# Nanobody mutations against an Actinomycetes 5-formyltetrahydrofolate cyclo-ligase

Target sequence: MVSRSKDTVRQQSIEARSARETSEIIAAGNAIAAHDWNMLCPGKLVTCFVAMATEPPTSQLRDQLRALGKSVALPVMQAGNTLAWGYDDDSLTQNSYGILEPNISKIDLNSASAIIIPALRVGLDGTRLGRGAGYYDRALAKLSPHSQGGPLRICLVFDDDVDDSVPSESHDAPIDVIVTPTKVTWVTT

Starting nanobody, numbered sequentially like the target: QVQLQESGGGLVQAGGSLRLSCAASGNIFFDSALGWYRQAPGKERELVAGIFPLGAANYADSVKGRFTISRDNAKNTVYLQMNSLKPEDTAVYYCAVSWFPYGLTEESFKYWGQGTQVTVSS

Every structure and effect described here is a prediction, and no binding measurements are involved.

## CDR1 and CDR2 at the target surface

Against the target, the Ile28Leu mutant is predicted to perform on par with the starting design, which remains the current lead. In CDR1, Ile28 rests against target Glu15, whereas leucine only grazes target Ile14 and Ser18. Binder Val2 picks up the Glu15 contact, and binder Tyr111 loses its hydrogen bond to target Gln11. These small shifts may offset one another.

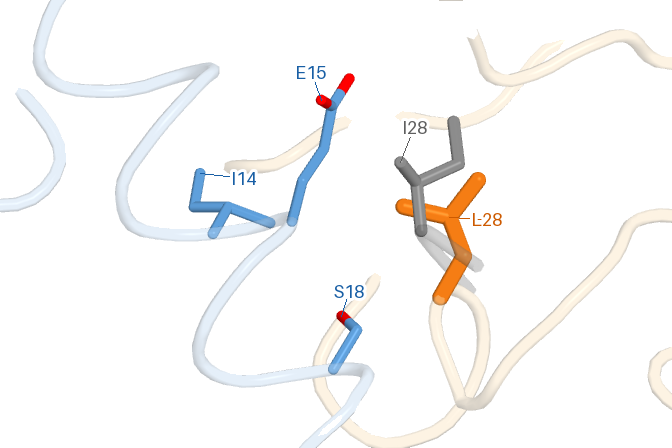
Ile28Leu near target Ile14, Glu15 and Ser18, with the old side chain in gray, the new one in orange and target residues in blue. Only one of the repeated predictions is pictured each time, with dashes for its possible hydrogen bonds; some don't hold up in repeat predictions, and the text doesn't count them.

The Ala56Met change is neutral for predicted binding and is not kept. This CDR2 alanine sits against target Tyr97, and the longer methionine also reaches target Ser96. There is apparently room for a larger side chain, but the extra reach earns nothing.

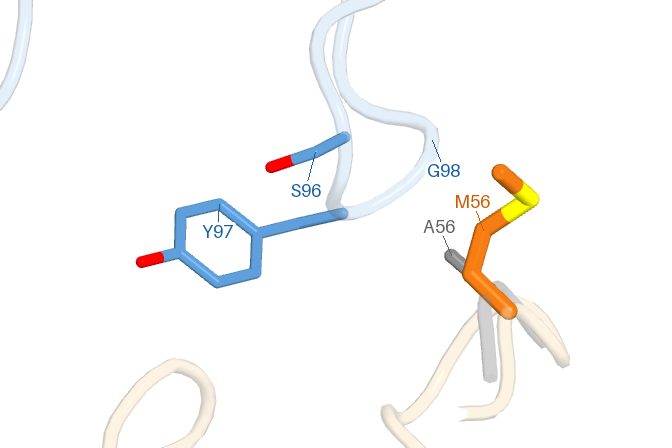
Ala56Met beside target Ser96, Tyr97 and Gly98.

## Aromatic side chains in CDR3 and CDR2

What Tyr102Arg does in the model is reduce binding. The CDR3 tyrosine lies against target Met52, Met77, Tyr97 and Ile99, a largely hydrophobic patch suited to a ring. Arginine leaves it for a salt bridge with target Asp7, close to the like charge of target Arg10. Binder Ile28 and Leu54 also lose contacts. The salt bridge seems a poor exchange for that packing.

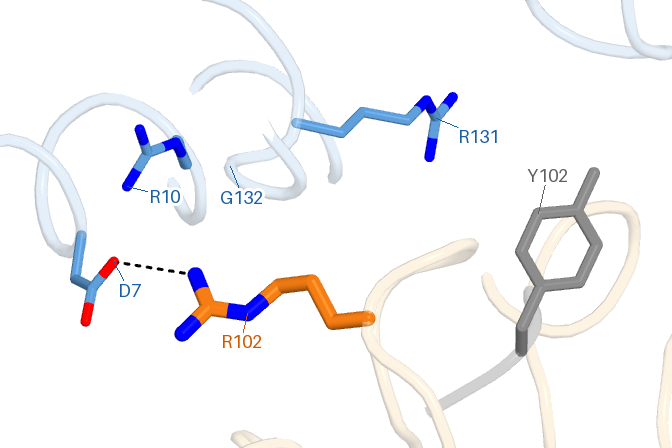
Tyr102Arg, with the old binder laid onto the new pose, near target Asp7, Arg10, Arg131 and Gly132.

Following Phe52Glu, predicted binding is sharply reduced. Phe52 in CDR2 contacts the target's Tyr97, and with glutamate the nanobody cannot be placed reliably at all. Replacing an aromatic partner with a carboxylate that prefers water is a plausible cause, though there are no dependable new contacts to inspect.

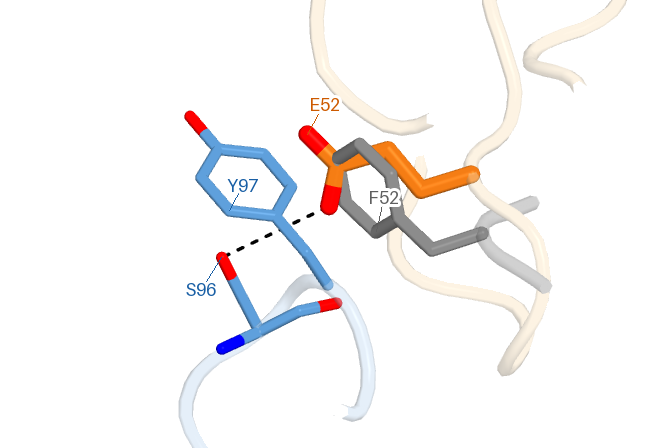
Phe52Glu beside target Ser96 and Tyr97.

The Phe100Ser mutant is expected to perform about as well as the current lead, which stays in place. The CDR3 phenylalanine covers target Arg131, Gly132 and Ala133, while serine just brushes Arg131 and Ala133. Binder Tyr102 gains a contact with target Tyr135. Despite the surface it covers, the ring at position 100 looks dispensable.

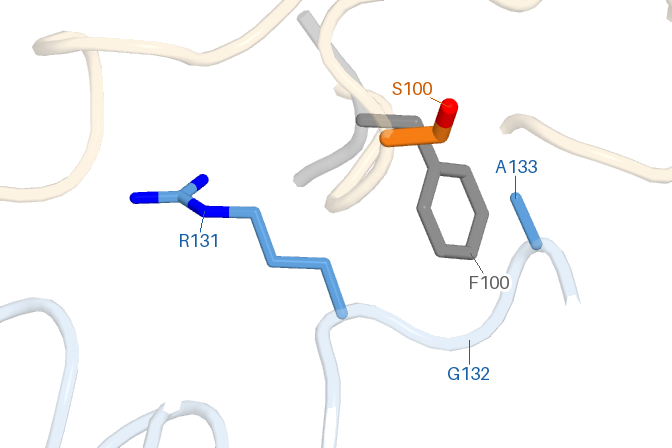
Phe100Ser beside target Arg131, Gly132 and Ala133.

## The target loops around Tyr97, Thr54 and Arg131

Together, Leu54Asn and Phe100Val hurt predicted binding. Leu54 in CDR2 lies on target Gly98 and Ile99. Asparagine keeps Gly98 and hydrogen-bonds to the backbone of target Ser96, but lets go of Ile99. Val100 touches only target Arg131. Since serine is tolerated at position 100, the lost leucine packing is the likelier cause, although this pair cannot establish that.

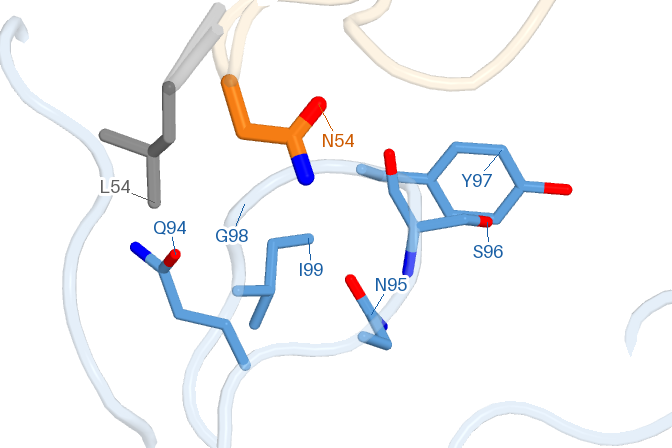
Leu54Asn near target Ser96, Tyr97, Gly98 and Ile99.

What Asp31Leu and Ala56Thr do jointly is cut predicted binding severely, leaving no trustworthy model of the complex. Asp31 in CDR1 normally nestles against target Met52, Ala53 and Thr54, hydrogen-bonding to the backbone of the latter two and to the Thr54 side chain. Its own backbone bonds to target Arg131. Leucine's side chain cannot make hydrogen bonds, which probably matters more than adding threonine beside target Tyr97, but neither mutation is tested alone.

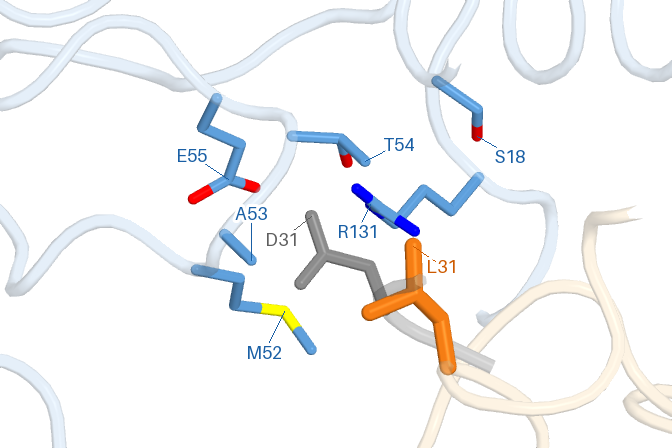
Asp31Leu near target Met52, Ala53, Thr54 and Arg131.

Following Phe100Asp, modelled binding is enhanced, and this mutant becomes the current lead. Of the phenylalanine's contacts with target Arg131, Gly132 and Ala133, aspartate retains only Ala133. A negative charge might suit the neighborhood of Arg131, but no salt bridge appears, so the contacts do not explain the gain.

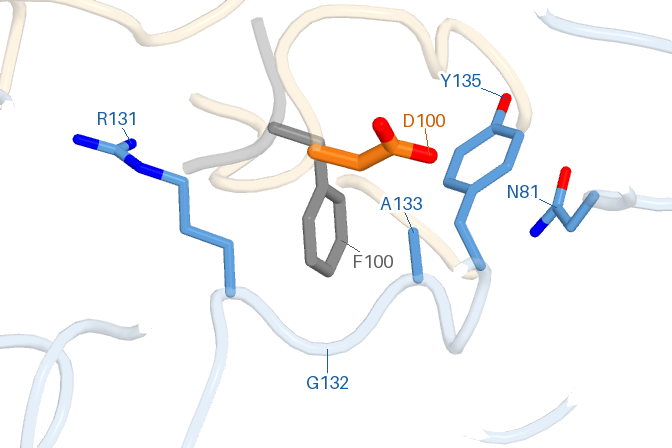
Phe100Asp near target Arg131, Gly132, Ala133 and Tyr135.

The mutant combining Phe30Ile and Ala56Val is predicted to outperform the current lead, and both mutations are carried forward. Ile30 in CDR1 touches target Ser18 and Thr54 as phenylalanine does, and Val56 stays against target Tyr97. With the same partners, a closer fit of the branched side chains is a possible explanation. Which mutation contributes more is unknown.

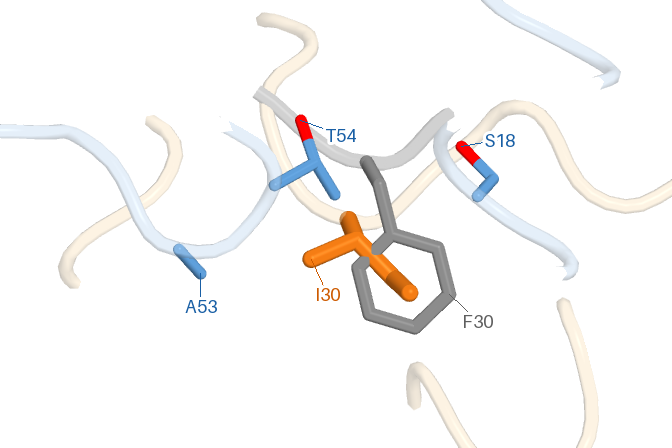
Phe30Ile beside target Ser18, Ala53 and Thr54.

## The target's helical face and neighboring loops

The paired Ile30Ala and Trp99Arg changes hurt computed binding. Alanine keeps only a faint touch on target Ser18 and Thr54, and on Arg131. Trp99 in CDR3 spreads across the target's helical Asp7, Arg10, Gln11 and Ile14. Arginine instead forms a salt bridge with Asp7 and lies against target Arg131 and Gly132, with the positive Arg10 close by. Thinner packing and charge repulsion could both contribute.

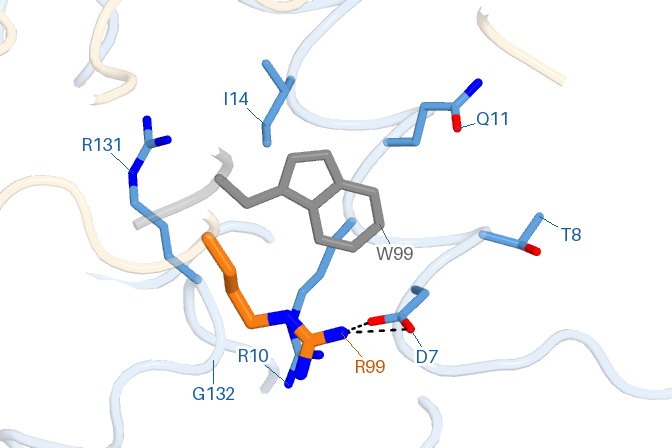
Trp99Arg near target Asp7, Arg10, Gln11, Ile14 and Arg131.

What swapping two CDR2 side chains, Phe52Leu with Leu54Phe, does is lower predicted binding. Leu52 still meets target Tyr97, and Phe54 keeps target Gly98 and Ile99 while adding Met52. The list of partners does not account for the decline. Leucine may match Tyr97 less well than a ring, or phenylalanine may be too bulky at position 54.

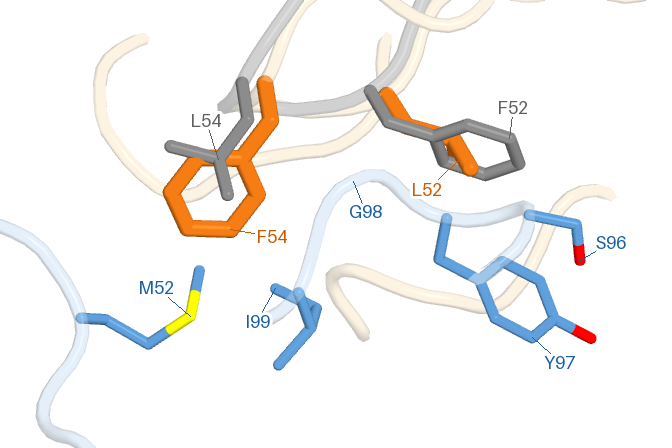
Phe52Leu and Leu54Phe near target Met52, Tyr97, Gly98 and Ile99.

Following Ala33Val, predicted binding is essentially unaltered, so alanine stays. Neither side chain at this CDR1 position makes lasting contact with the target. Nearby, binder Asp31 trades its backbone hydrogen bond to target Arg131 for a salt bridge with the same residue, apparently an even exchange.

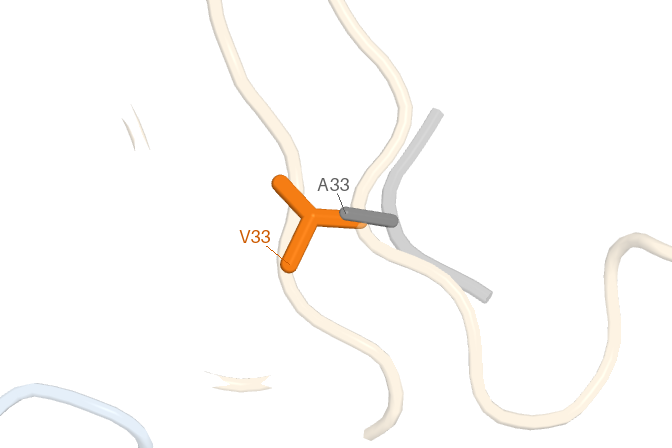
Ala33Val, with no target residue close enough to be drawn.

Against the target, the Phe52Gly mutant is expected to perform worse than the current lead. Without a side chain, position 52 hardly reaches target Tyr97. Binder Val56 gains a contact with target Ser96, and binder Asp31 again switches to a salt bridge with target Arg131, but these do not appear to compensate. Alongside the glutamate and leucine mutants, this suggests that Tyr97 favors an aromatic partner here.

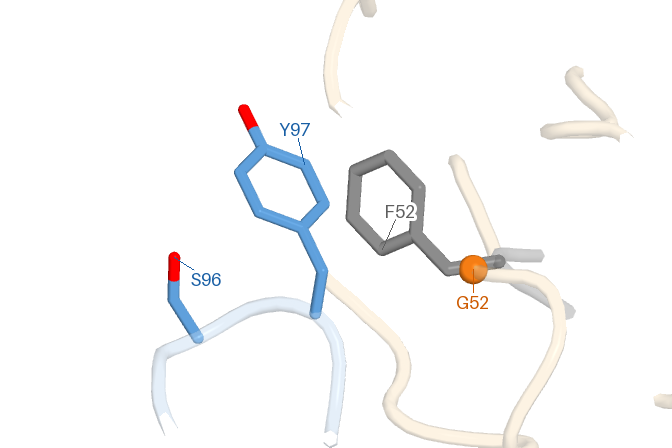
Phe52Gly beside target Ser96 and Tyr97.

The combination of Ile30Asp and Pro101Tyr hurts modelled binding. Asp30 keeps target Thr54 but loses Ser18. In CDR3, Pro101 sits against target Met52 and Arg131; tyrosine keeps both, adds target Glu55, and hydrogen-bonds to Glu55 and Arg131. The new bonds may be outweighed by losing nonpolar packing at position 30 or proline's restraint on the loop.

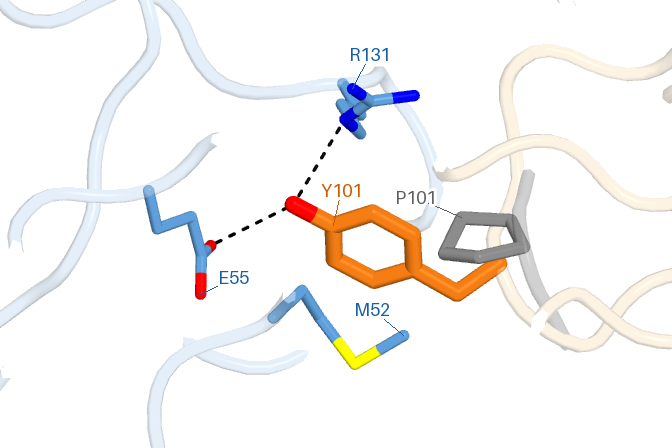
Pro101Tyr beside target Met52, Glu55 and Arg131.

## CDR3 and CDR1 between the helical face and Arg131

What Trp99Ile does in the model is boost binding, making this mutant the current lead. Isoleucine gives up the tryptophan's contacts with target Asp7 and Gln11, but stays against Arg10 and Ile14 and preserves the backbone hydrogen bond to target Arg131. A compact hydrophobic group may fit Ile14 and the aliphatic stem of Arg10 more comfortably than the broad indole.

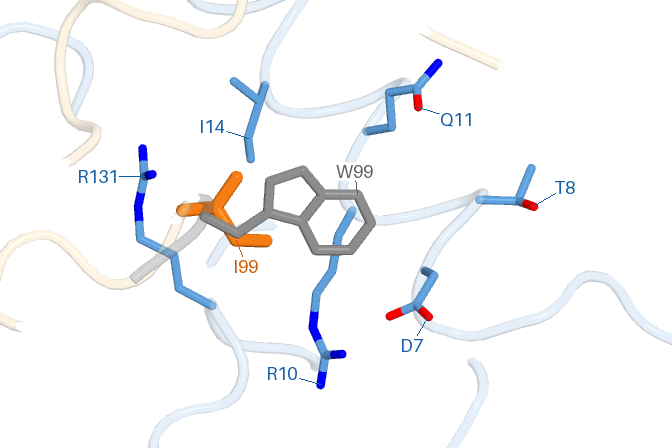
Trp99Ile near target Asp7, Arg10, Gln11, Ile14 and Arg131.

Following Asp100Ile and Thr105Ser together, predicted binding is enhanced, and both enter the current lead. Ile100 contacts target Gly132 as well as Ala133, while CDR3 position 105 has no persistent target contact either way. Binder Pro53 loses target Met52, and binder Tyr102 loses target Tyr135. Better packing at position 100 is possible, but an indirect effect of serine cannot be excluded. The aspartate's charge is evidently not required.

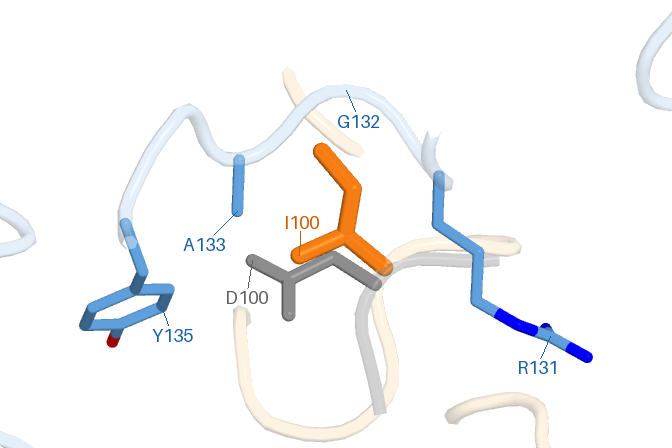
Asp100Ile near target Arg131, Gly132, Ala133 and Tyr135.

The Ile30Asn mutant is predicted to perform worse than the current lead. Asparagine keeps target Thr54 and replaces the packing against target Ser18 with a hydrogen bond, while binder Pro101 gains contact with target Arg131. That bond may not repay the cost of taking an amide out of water. A preference for nonpolar bulk at position 30 also fits the paired mutants carrying alanine or aspartate.

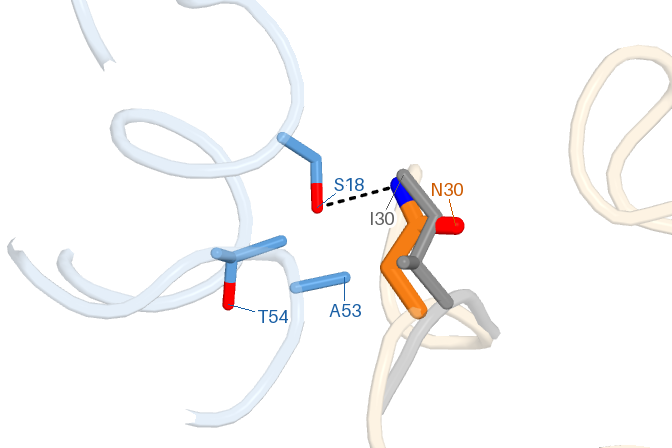
Ile30Asn beside target Ser18, Ala53 and Thr54.

The double change Ile99Val and Lys110Pro hurts predicted binding badly and is not kept. Valine retains target Ile14 and the backbone bond to target Arg131 but no longer reaches Arg10. Proline removes the salt bridge from CDR3 Lys110 to target Asp7 and may distort the loop's base. Framework Val2 also loses its backbone hydrogen bond to target Gln11. The blame cannot be divided, but the losses all fall on the target's helical face.

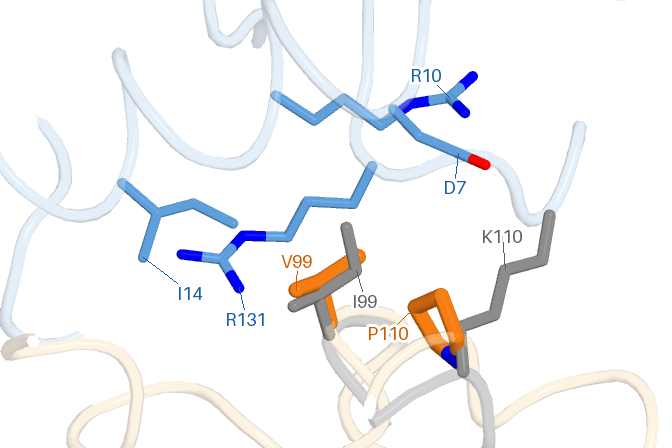
Ile99Val and Lys110Pro near target Asp7, Arg10, Ile14 and Arg131.

## The complete interface

The best design carries Phe30Ile, Ala56Val, Trp99Ile, Phe100Ile and Thr105Ser. It is predicted to bind far better than the starting nanobody, and its interface is modelled with confidence.

Final sequence: QVQLQESGGGLVQAGGSLRLSCAASGNIFIDSALGWYRQAPGKERELVAGIFPLGVANYADSVKGRFTISRDNAKNTVYLQMNSLKPEDTAVYYCAVSIIPYGLSEESFKYWGQGTQVTVSS

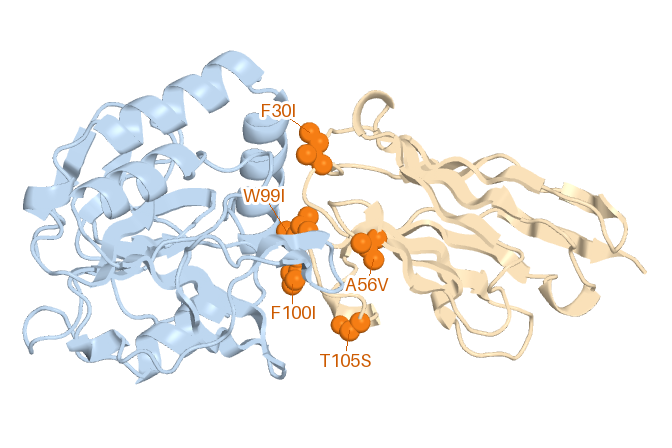
The whole final complex, with the target in pale blue, the binder in pale orange and side chains that differ from the start as orange spheres.

The predictions favor aromatic side chains at binder positions 52 and 102, both against target Tyr97, with Tyr102 also covering target Met77 and Ile99. They favor moderately sized hydrophobic residues nearby and along the helical face: Leu54 on target Gly98 and Ile99, Ile30 on target Ser18 and Thr54, and Ile99 on target Arg10 and Ile14. Binder positions 28, 33, 56 and 100 appear more tolerant, and position 100 follows no simple rule of size or charge.

The favored polar contacts are binder Asp31 with target Ala53 and Thr54, the backbones of binder residues 31 and 99 with target Arg131, and binder Lys110 with target Asp7. Support for Asp31, Leu54, Pro101 and Lys110 comes only from paired mutations.

The models argue against removing or charging the rings that meet target Tyr97, placing arginine near target Arg10, and giving up hydrophobic packing for a lone hydrogen bond or salt bridge. On this target, they seem to favor a side chain that fits well over one that merely touches more residues.